# Side-chain changes in a nanobody against a probable molybdenum cofactor guanylyltransferase

The target is a probable molybdenum cofactor guanylyltransferase from Halobacteriales.

Target sequence: MNSHKSEAVRDEGMSDRDRPRVRGVVLAGGRSTRFGDADKALATFEGRPLVVRAVDAVAAATEGPPLLSVATDAQAERLGDVLGDRPVEPVRDDPSLSGPLAGLSAAVAATGAPWLFACACDMPLVSPESVEALRARITESGAPAPGDTRGERVDAVVPVVDGCDQPLHALYRRAALDDALGDLAAGDALMGLLDELSVERVAADAVDAPLAEATTNVNTRGDLAALRERDPRE

Starting nanobody, numbered sequentially along the chain: QVQLQESGGGLVQPGGSLRLSCAASGFDDDKFYFSWVRQAPGEGREWVSSIGSDESDTYYADSVKGRFTIARDNVKNTLYLLMDSLKSDDTAVYYCARVQSKVLPMSWGQGTQVTVSS

Folding the sequences together gives this model.
């Protein structure tokens, strides 16, 4: 079946001039990206480092080399060794912020793309399909979608999985993100960012894409081992 | 020190063609990629195209696919952007950048102006 033709309305209505440009951002910095002393981005799943999986999936669904936020030059070197010559643009975390906010701030400074897709590197099942499903929800300026009676500009498109926002698999309008980050300080939490934005929340069952699977993250080596058992191809 | 210098910009009519060049020097590792990035007045930088160390490993923004061709000459350390079917929307300063995941910050050229106007 020619399914991409049956969805031609999106493709035909999304010419190069009309399609919002989205730059991919892979967030690799900070302590939340480690298995104890080891960088979890370097752990492998199905024969590929997690950072490579994230970069490849994000690159397939966004425009330009994904931005890769890193905490240190040493991290950039280690991740660069496994990424090889993939088109990736490393950026240093903003030292005035912490956690994922530091990487988002660095990404905002590094590109003029109107939208960013932010992806944590601990989501081994991230997929281009899950990114594309979110992209279908935006316009270049964040103007309300055609037929939308809410009247509000959309600043972020965030999946909701099992009642939890997934802000590290989400789209952000660059200008709105820049403004919101300017109002935050060191120690402010990622959820405080969402409070500053007009967020369209997307339930996992509201799209024909694997949002729940794509946003599955791993926090320990045990989590990664458990995921391998569910998919024993490795 | 990495040095990048763009050339080949100019004024051209819609539908015309240009070839941009970027001479690269000051590095001894050819496991990196080059990008062309452009910036129109009042706009942020927009990625245009990238090419990896394998010359067939090419990537294009949707806005330029089918019209632009990126190439590199690893012997001369020169990057090219062949631009066909130019439109007024292509008017910008074009920069080349060398990106190696181990090197921060990225290395940029000074830019070359492309103006598409009747």
């Amino acid at each position: 079946m020619n399914s991409h033709k049956s969805e031609a309305v999106r493709d035909e209505g999304m010419s190069d001039r009309d399609r919002p440009r989205v730059r991919g951002v892979v967030l690799a910095g900070g302590r939340s990206t480690r298995f104890g002393d080891a960088d979890k981005a370097l752990a492998t799943f199905e024969g590929r480092p997690l950072v490579v999986r994230a970069v490849d999936a994000v690159a397939a669904a966004t425009e330009g080399p994904p931005l890769l936020s890193v905490a240190t030059d040493a991290q950039a070197e280690r991740l660069g060794d496994v990424l090889g010559d993939r088109p990736v643009e490393p950026v240093r975390d903003d030292p005035s912020l912490s956690g994922p906010l530091a990487g988002l701030s660095a990404a905002v400074a590094a590109t003029g793309a109107p939208w960013l897709f932010a992806c944590a590197c601990d989501m081994p099942l991230v997929s281009p399909e899950s990114v594309e499903a979110l992209r279908a929800r935006i316009t270049e300026s964040g103007a309300p979608a055609p037929g939308d009676t809410r009247g509000e500009r959309v600043d972020a498109v965030v999946p909701v999985v099992d009642g939890c926002d997934q802000p590290l698999h989400a789209l952000y309008r660059r200008a709105a993100l820049d403004d919101a980050l300017g109002d935050l300080a060191a120690g402010d939490a990622l959820m405080g960012l969402l409070d500053e934005l007009s967020v369209e929340r997307v339930a996992a069952d509201a799209v024909d894409a694997p949002l729940a699977e794509a946003t599955t993250n791993v926090n320990t080596r045990g989590d990664l081992a458990a995921l391998r058992e569910r998919d024993p191809r490795e | 020190q990495v040095q990048l210098q763009e050339s080949g910009g100019g004024l051209v009519q819609p539908g015309g063609s240009l070839r941009l060049s970027c001479a690269a020097s000051g590095f001894d590792d050819d496991k990196f990629y080059f990008s062309w990035v452009r910036q129109a007045p009042g706009e942020g930088r927009e990625w245009v195209s990238s090419i990896g160390s394998d010359e067939s490993d090419t990537y294009y923004a949707d806005s330029v696919k089918g019209r632009f061709t990126i190439a590199r000459d690893n012997v001369k350390n020169t990057l090219y952007l062949l631009m066909d079917s130019l439109k007024s929307d292509d008017t910008a300063v074009y920069y080349c950048a060398r990106v190696q995941s181990k090197v921060l910050p990225m290395s940029w050229g000074q830019g070359t102006q492309v103006t598409v106007s009747s």

All structures and outcomes here are computed predictions, not laboratory measurements.

## Step 1: K31→S

The binder's K31, in CDR1, only grazes the target's loop residue D85. With K31→S applied, binding is predicted to be greatly reduced, and the starting design remains the reference. The variant cannot be placed reliably on the target. Lost charge attraction may contribute, but so faint a contact hardly explains the drop.

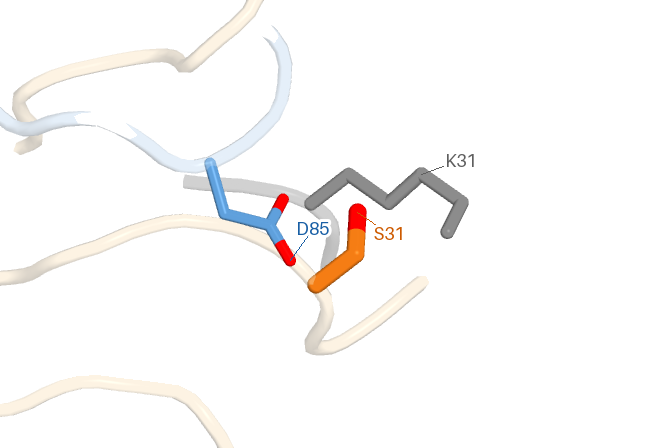
K31→S beside target D85, with the old side chain gray, the new one orange and the target blue. These views use one predicted model apiece and draw its polar contacts as dashes; only those that persist from model to model count as bonds in the text.

## Step 2: D57→T + V99→L

The binder's D57, in CDR2, has no persistent partner, while V99, in CDR3, brushes target V88 and E89. Carrying both changes, the modelled complex appears far more stable and becomes the reference.

T57 stays clear of the target, and L99 adds a light touch on target P65. Binder D62 gains a backbone hydrogen bond to target E63, while binder K102 loses its packing against target D81. A larger hydrophobic side chain may help, as may removing negative charge from the partner of an acidic target, but the contributions cannot be separated.

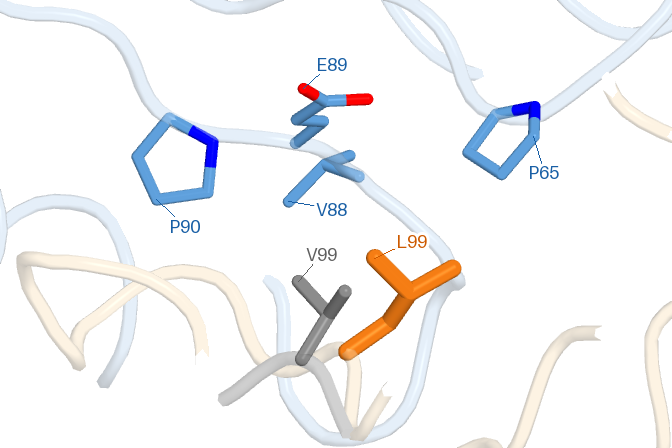
V99→L with target P65, V88, E89 and P90.

## Step 3: Q100→Y

In the binder's CDR3, Q100 lightly touches target V88 and P90. The prediction flags Q100→Y as probably binding far more loosely than the reference. No dependable pose emerges, so crowding by the rigid ring is only a conjecture.

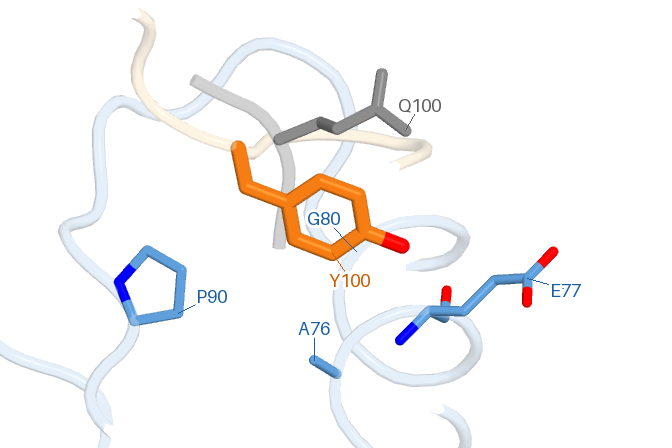
Q100→Y with target A76, E77, G80 and P90.

## Step 4: M106→Y

The CDR3 residue M106 rests against target E89. By the model's reckoning, the M106→Y variant is a much weaker binder than the reference. Tyrosine still meets E89, and binder K102 regains its packing against target D81, so the contacts do not explain the loss. Flexible methionine may simply fit this surface better.

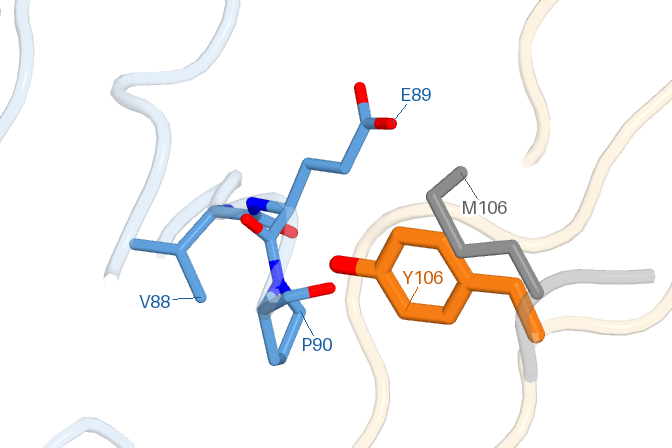
M106→Y with target V88, E89 and P90.

## Step 5: S101→I

The binder's S101, in CDR3, lies against target L83 and V88. Variant S101→I is predicted to be roughly affinity-preserving and is not carried forward. Isoleucine reaches target L68, A76, L79, G80, V88 and P90, and binder K102 again presses against target D81. This largely nonpolar patch between helix and strand seems to accept extra bulk without rewarding it.

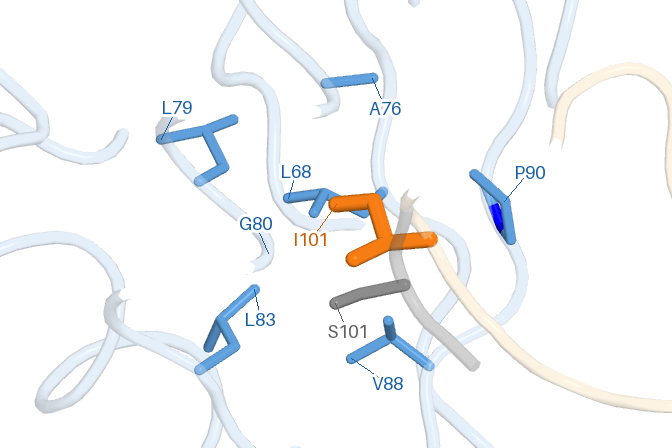
S101→I with target L68, A76, L79, G80, L83, V88 and P90.

## Step 6: S101→G

The same binder serine, against target L83 and V88, now loses its side chain. Applied to the reference, S101→G is expected to disfavor binding. Glycine retains only a glancing contact with target G80. Since isoleucine is tolerated, the position probably needs some side chain, either to fill space or to restrain the loop.

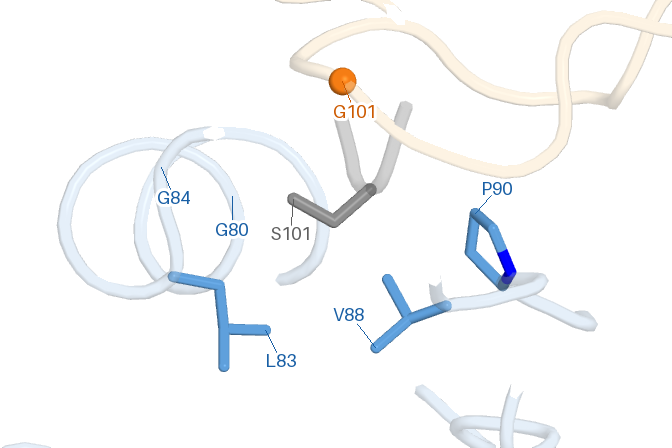
S101→G with target G80, L83, G84, V88 and P90.

## Step 7: F34→W

The binder's F34, in CDR1, makes no lasting contact with the target. With F34→W applied, predicted binding is enhanced, and the variant becomes the reference. Tryptophan does not engage the target either, but the pose shifts and binder Y33 loses contact with target R86. The effect is presumably indirect, perhaps through packing within the nanobody that repositions its loops.

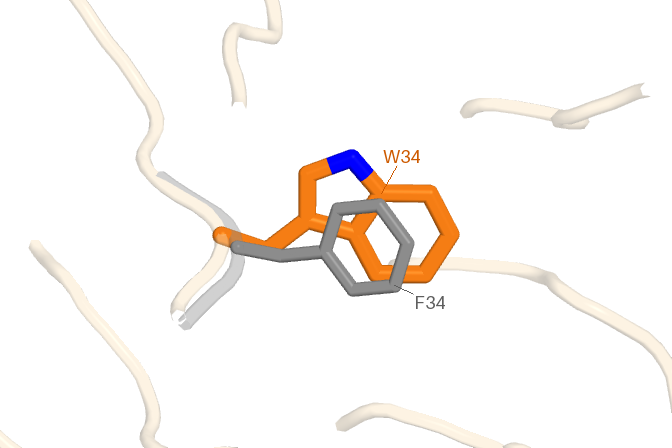
F34→W, with no target residue near enough to draw.

## Step 8: V103→T

The CDR3 residue V103 sits against target D73. Carrying V103→T, the modelled complex appears about as stable as the reference, which is retained. The pose shifts, and threonine meets both D73 and E77 of the target. A hydroxyl on a side chain of similar shape seems compatible with these acids but brings no evident advantage.

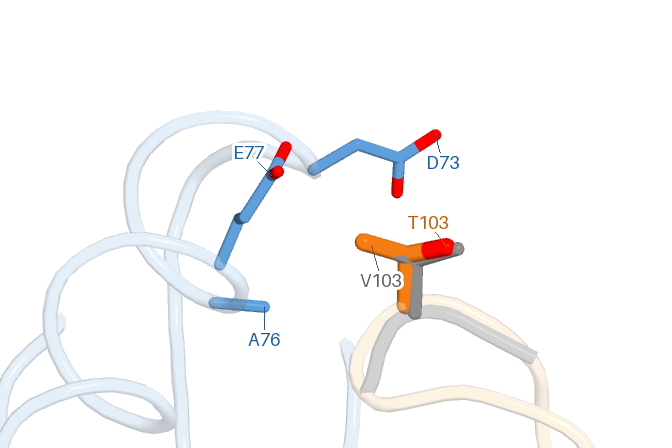
V103→T with target D73, A76 and E77.

## Step 9: Y33→R

The binder's Y33, in CDR1, lies across target P65, P87 and V88 and hydrogen-bonds to the V88 backbone. Y33→R is flagged in the prediction as probably far looser than the reference. The variant has no reliable placement. An aromatic ring suits a proline-rich surface, and a flexible, charged arginine probably cannot reproduce that fit.

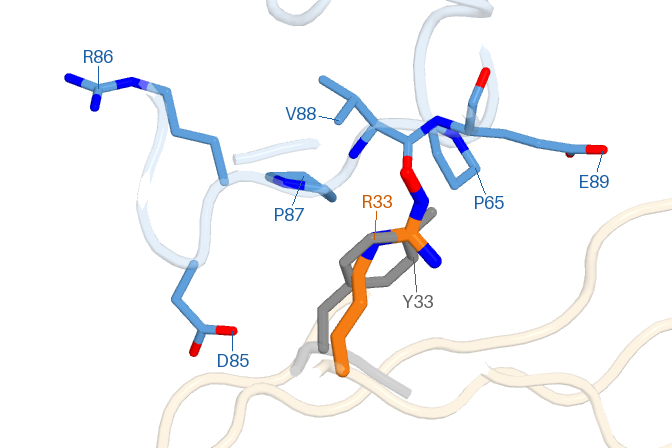
Y33→R with target P65 and the stretch from D85 to E89.

## Step 10: K31→S + L99→Y

Binder K31 grazes target D85, and binder L99 now rests on target P90. By the model's reckoning, the double variant binds much more weakly than the reference.

S31 still brushes D85, while Y99 keeps the P90 contact and adds a hydrogen bond to the target's V88 backbone. Nothing in these contacts accounts for the loss. K31→S alone is strongly unfavorable in the starting design, so the tyrosine cannot be assumed responsible.

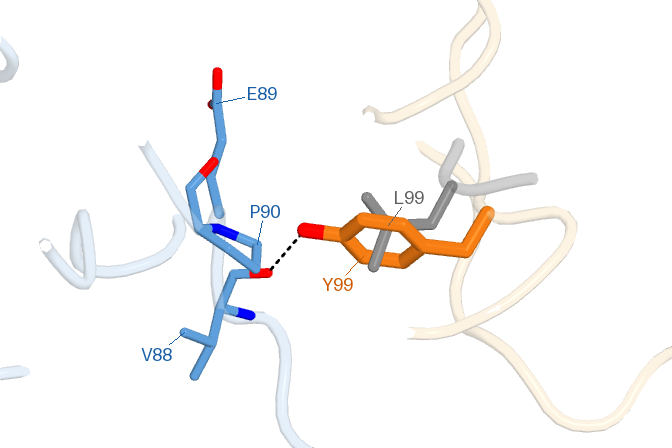
L99→Y with target V88, E89 and P90.

## Step 11: T58→L

The binder's T58, in CDR2, has no consistent target partner. Variant T58→L is computed to be about affinity-preserving, leaving the reference unchanged. Leucine merely skims S3 near the target's N-terminus, a contact probably too peripheral to matter.

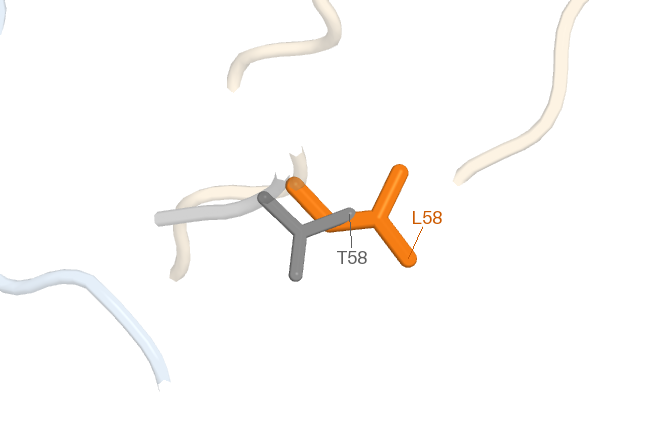
T58→L, with no target residue within drawing range.

## Step 12: S35→L + K102→N

In CDR1, S35 lightly touches target P65. In CDR3, K102 lies along target E77 and G80 and forms a salt bridge with target D81. Applied to the reference, the pair is predicted to disfavor binding strongly.

L35 settles against P65, and N102 keeps the lysine's neighbors but trades the salt bridge for a hydrogen bond. As the pose shifts, binder L99 gains packing with target E89, and binder L104 with target P90. Binder Y33, however, loses target P65 and V88, including its hydrogen bond. Leucine may displace Y33, or the lost charge may matter, but neither change is tested alone.

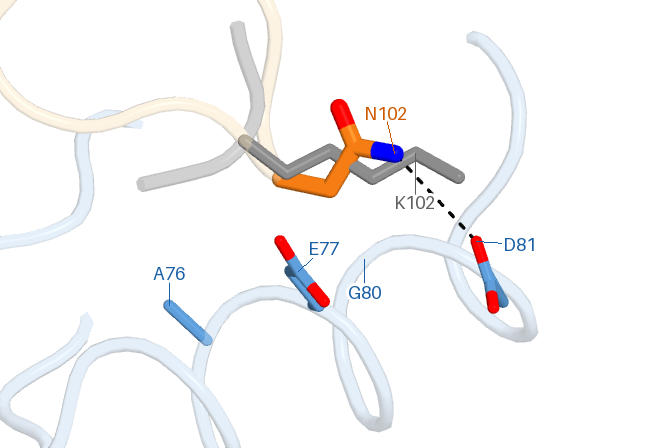
K102→N with target A76, E77, G80 and D81.

## Step 13: P105→S

The binder's P105, in CDR3, makes no sustained target contact. With P105→S applied, binding is expected to be enhanced, and this variant becomes the reference.

Serine itself only grazes target P90, but the pose shifts and binder L104 gains contact with A76, L79 and G80 on the target helix. Binder Y33 gives up its packing and hydrogen bond with target V88, and binder K102 leaves target G80. Releasing proline's backbone constraint plausibly lets the neighboring leucine seat against nonpolar surface, outweighing those losses.

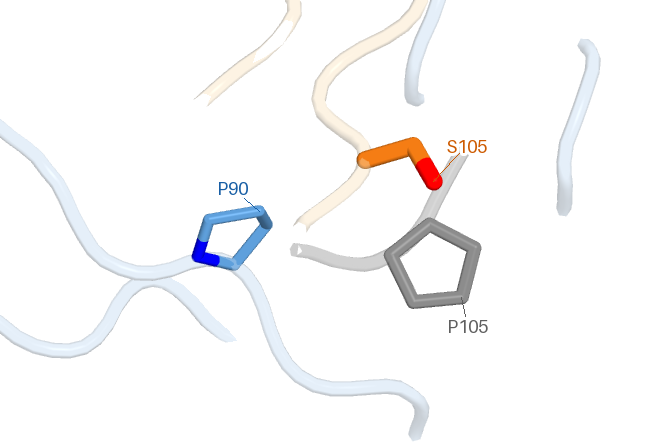
P105→S beside target P90, with the old binder superimposed on the new pose.

## Step 14: K31→V + V103→K

Binder K31 brushes target D85, and binder V103 now leans on target E77. Carrying both changes, the predicted complex appears about as stable as the reference, and neither is kept. V31 has no regular partner, while K103 lightly touches target A76, E77 and R92 without forming a salt bridge. The changes may each be neutral or may offset one another, as they do in net charge.

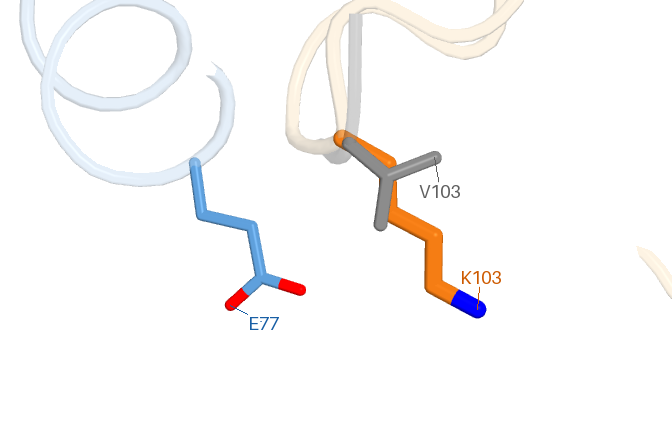
V103→K beside target E77.

## Step 15: K31→Y

The binder's K31, in marginal contact with target D85, is replaced by tyrosine. The prediction flags K31→Y as probably indistinguishable from the reference, which stands. Tyrosine touches D85 just as lightly. Positive charge therefore seems dispensable here, and the earlier serine penalty may reflect loop conformation or the different sequence background.

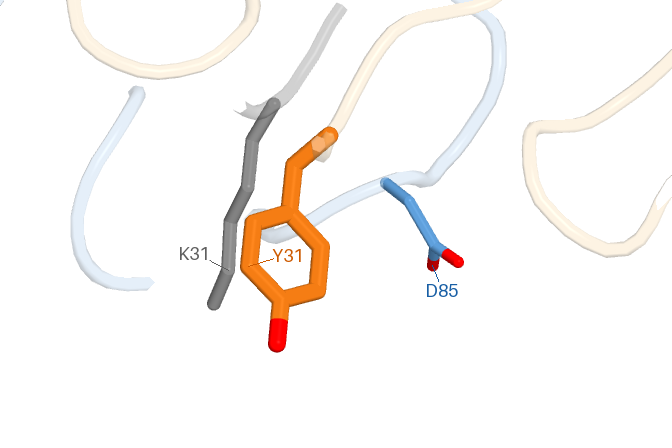
K31→Y beside target D85.

## Step 16: S101→T

In the current pose, binder S101 only skirts target G80, G84 and D85. By the model's reckoning, the S101→T variant is about as good a binder as the reference, and serine stays. Threonine makes the same faint contacts, consistent with a position that accepts varied side chains, although glycine fares worse.

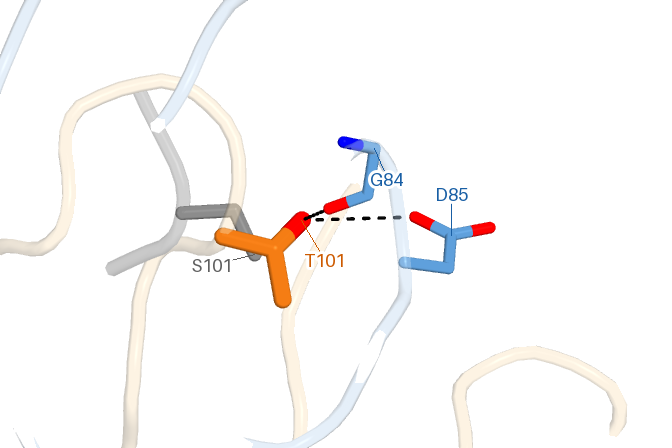
S101→T with target G84 and D85.

## The design carrying F34→W + D57→T + V99→L + P105→S

The best design overall has a confidently modelled interface and is predicted to bind far better than the starting nanobody.

Final sequence: QVQLQESGGGLVQPGGSLRLSCAASGFDDDKFYWSWVRQAPGEGREWVSSIGSDESTTYYADSVKGRFTIARDNVKNTLYLLMDSLKSDDTAVYYCARLQSKVLSMSWGQGTQVTVSS

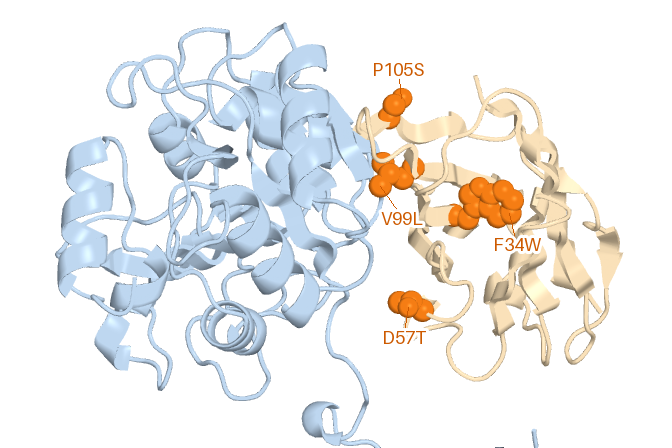
The final complex, with the target pale blue, the binder pale orange and the side chains that differ from the start as orange spheres.

## What the predictions favor against this target

The predictions favor flexible or aliphatic hydrophobic side chains in CDR3. Binder L104 covers target A76, L79, G80, L83 and P90, while binder L99 and M106 also converge on P90, with M106 reaching target E89. The binder's aromatic residues serve the target's loops: Y33 and Y59 meet target P87, and framework W47 lies along target E63, G64 and P65.

Polar framework contacts complete the interface, though no step tests them. Binder E46 forms a salt bridge with target R21, and binder R45 and D62 make backbone hydrogen bonds to target G112 and E63, respectively.

Binder positions with little direct contact also matter. W34 and S105 are favored, probably for their effect on the pose, and T57 is favored together with L99. Positions 58, 101 and 103 tolerate some variation, but added contacts there bring no predicted gain.

The predictions argue against arginine at binder position 33, tyrosine at 100 or 106, glycine at 101, serine at 31 (alone or with L99→Y), and the pair S35→L + K102→N. They favor keeping aromatic rings against the target's loop prolines while CDR3 seats a leucine on its helix.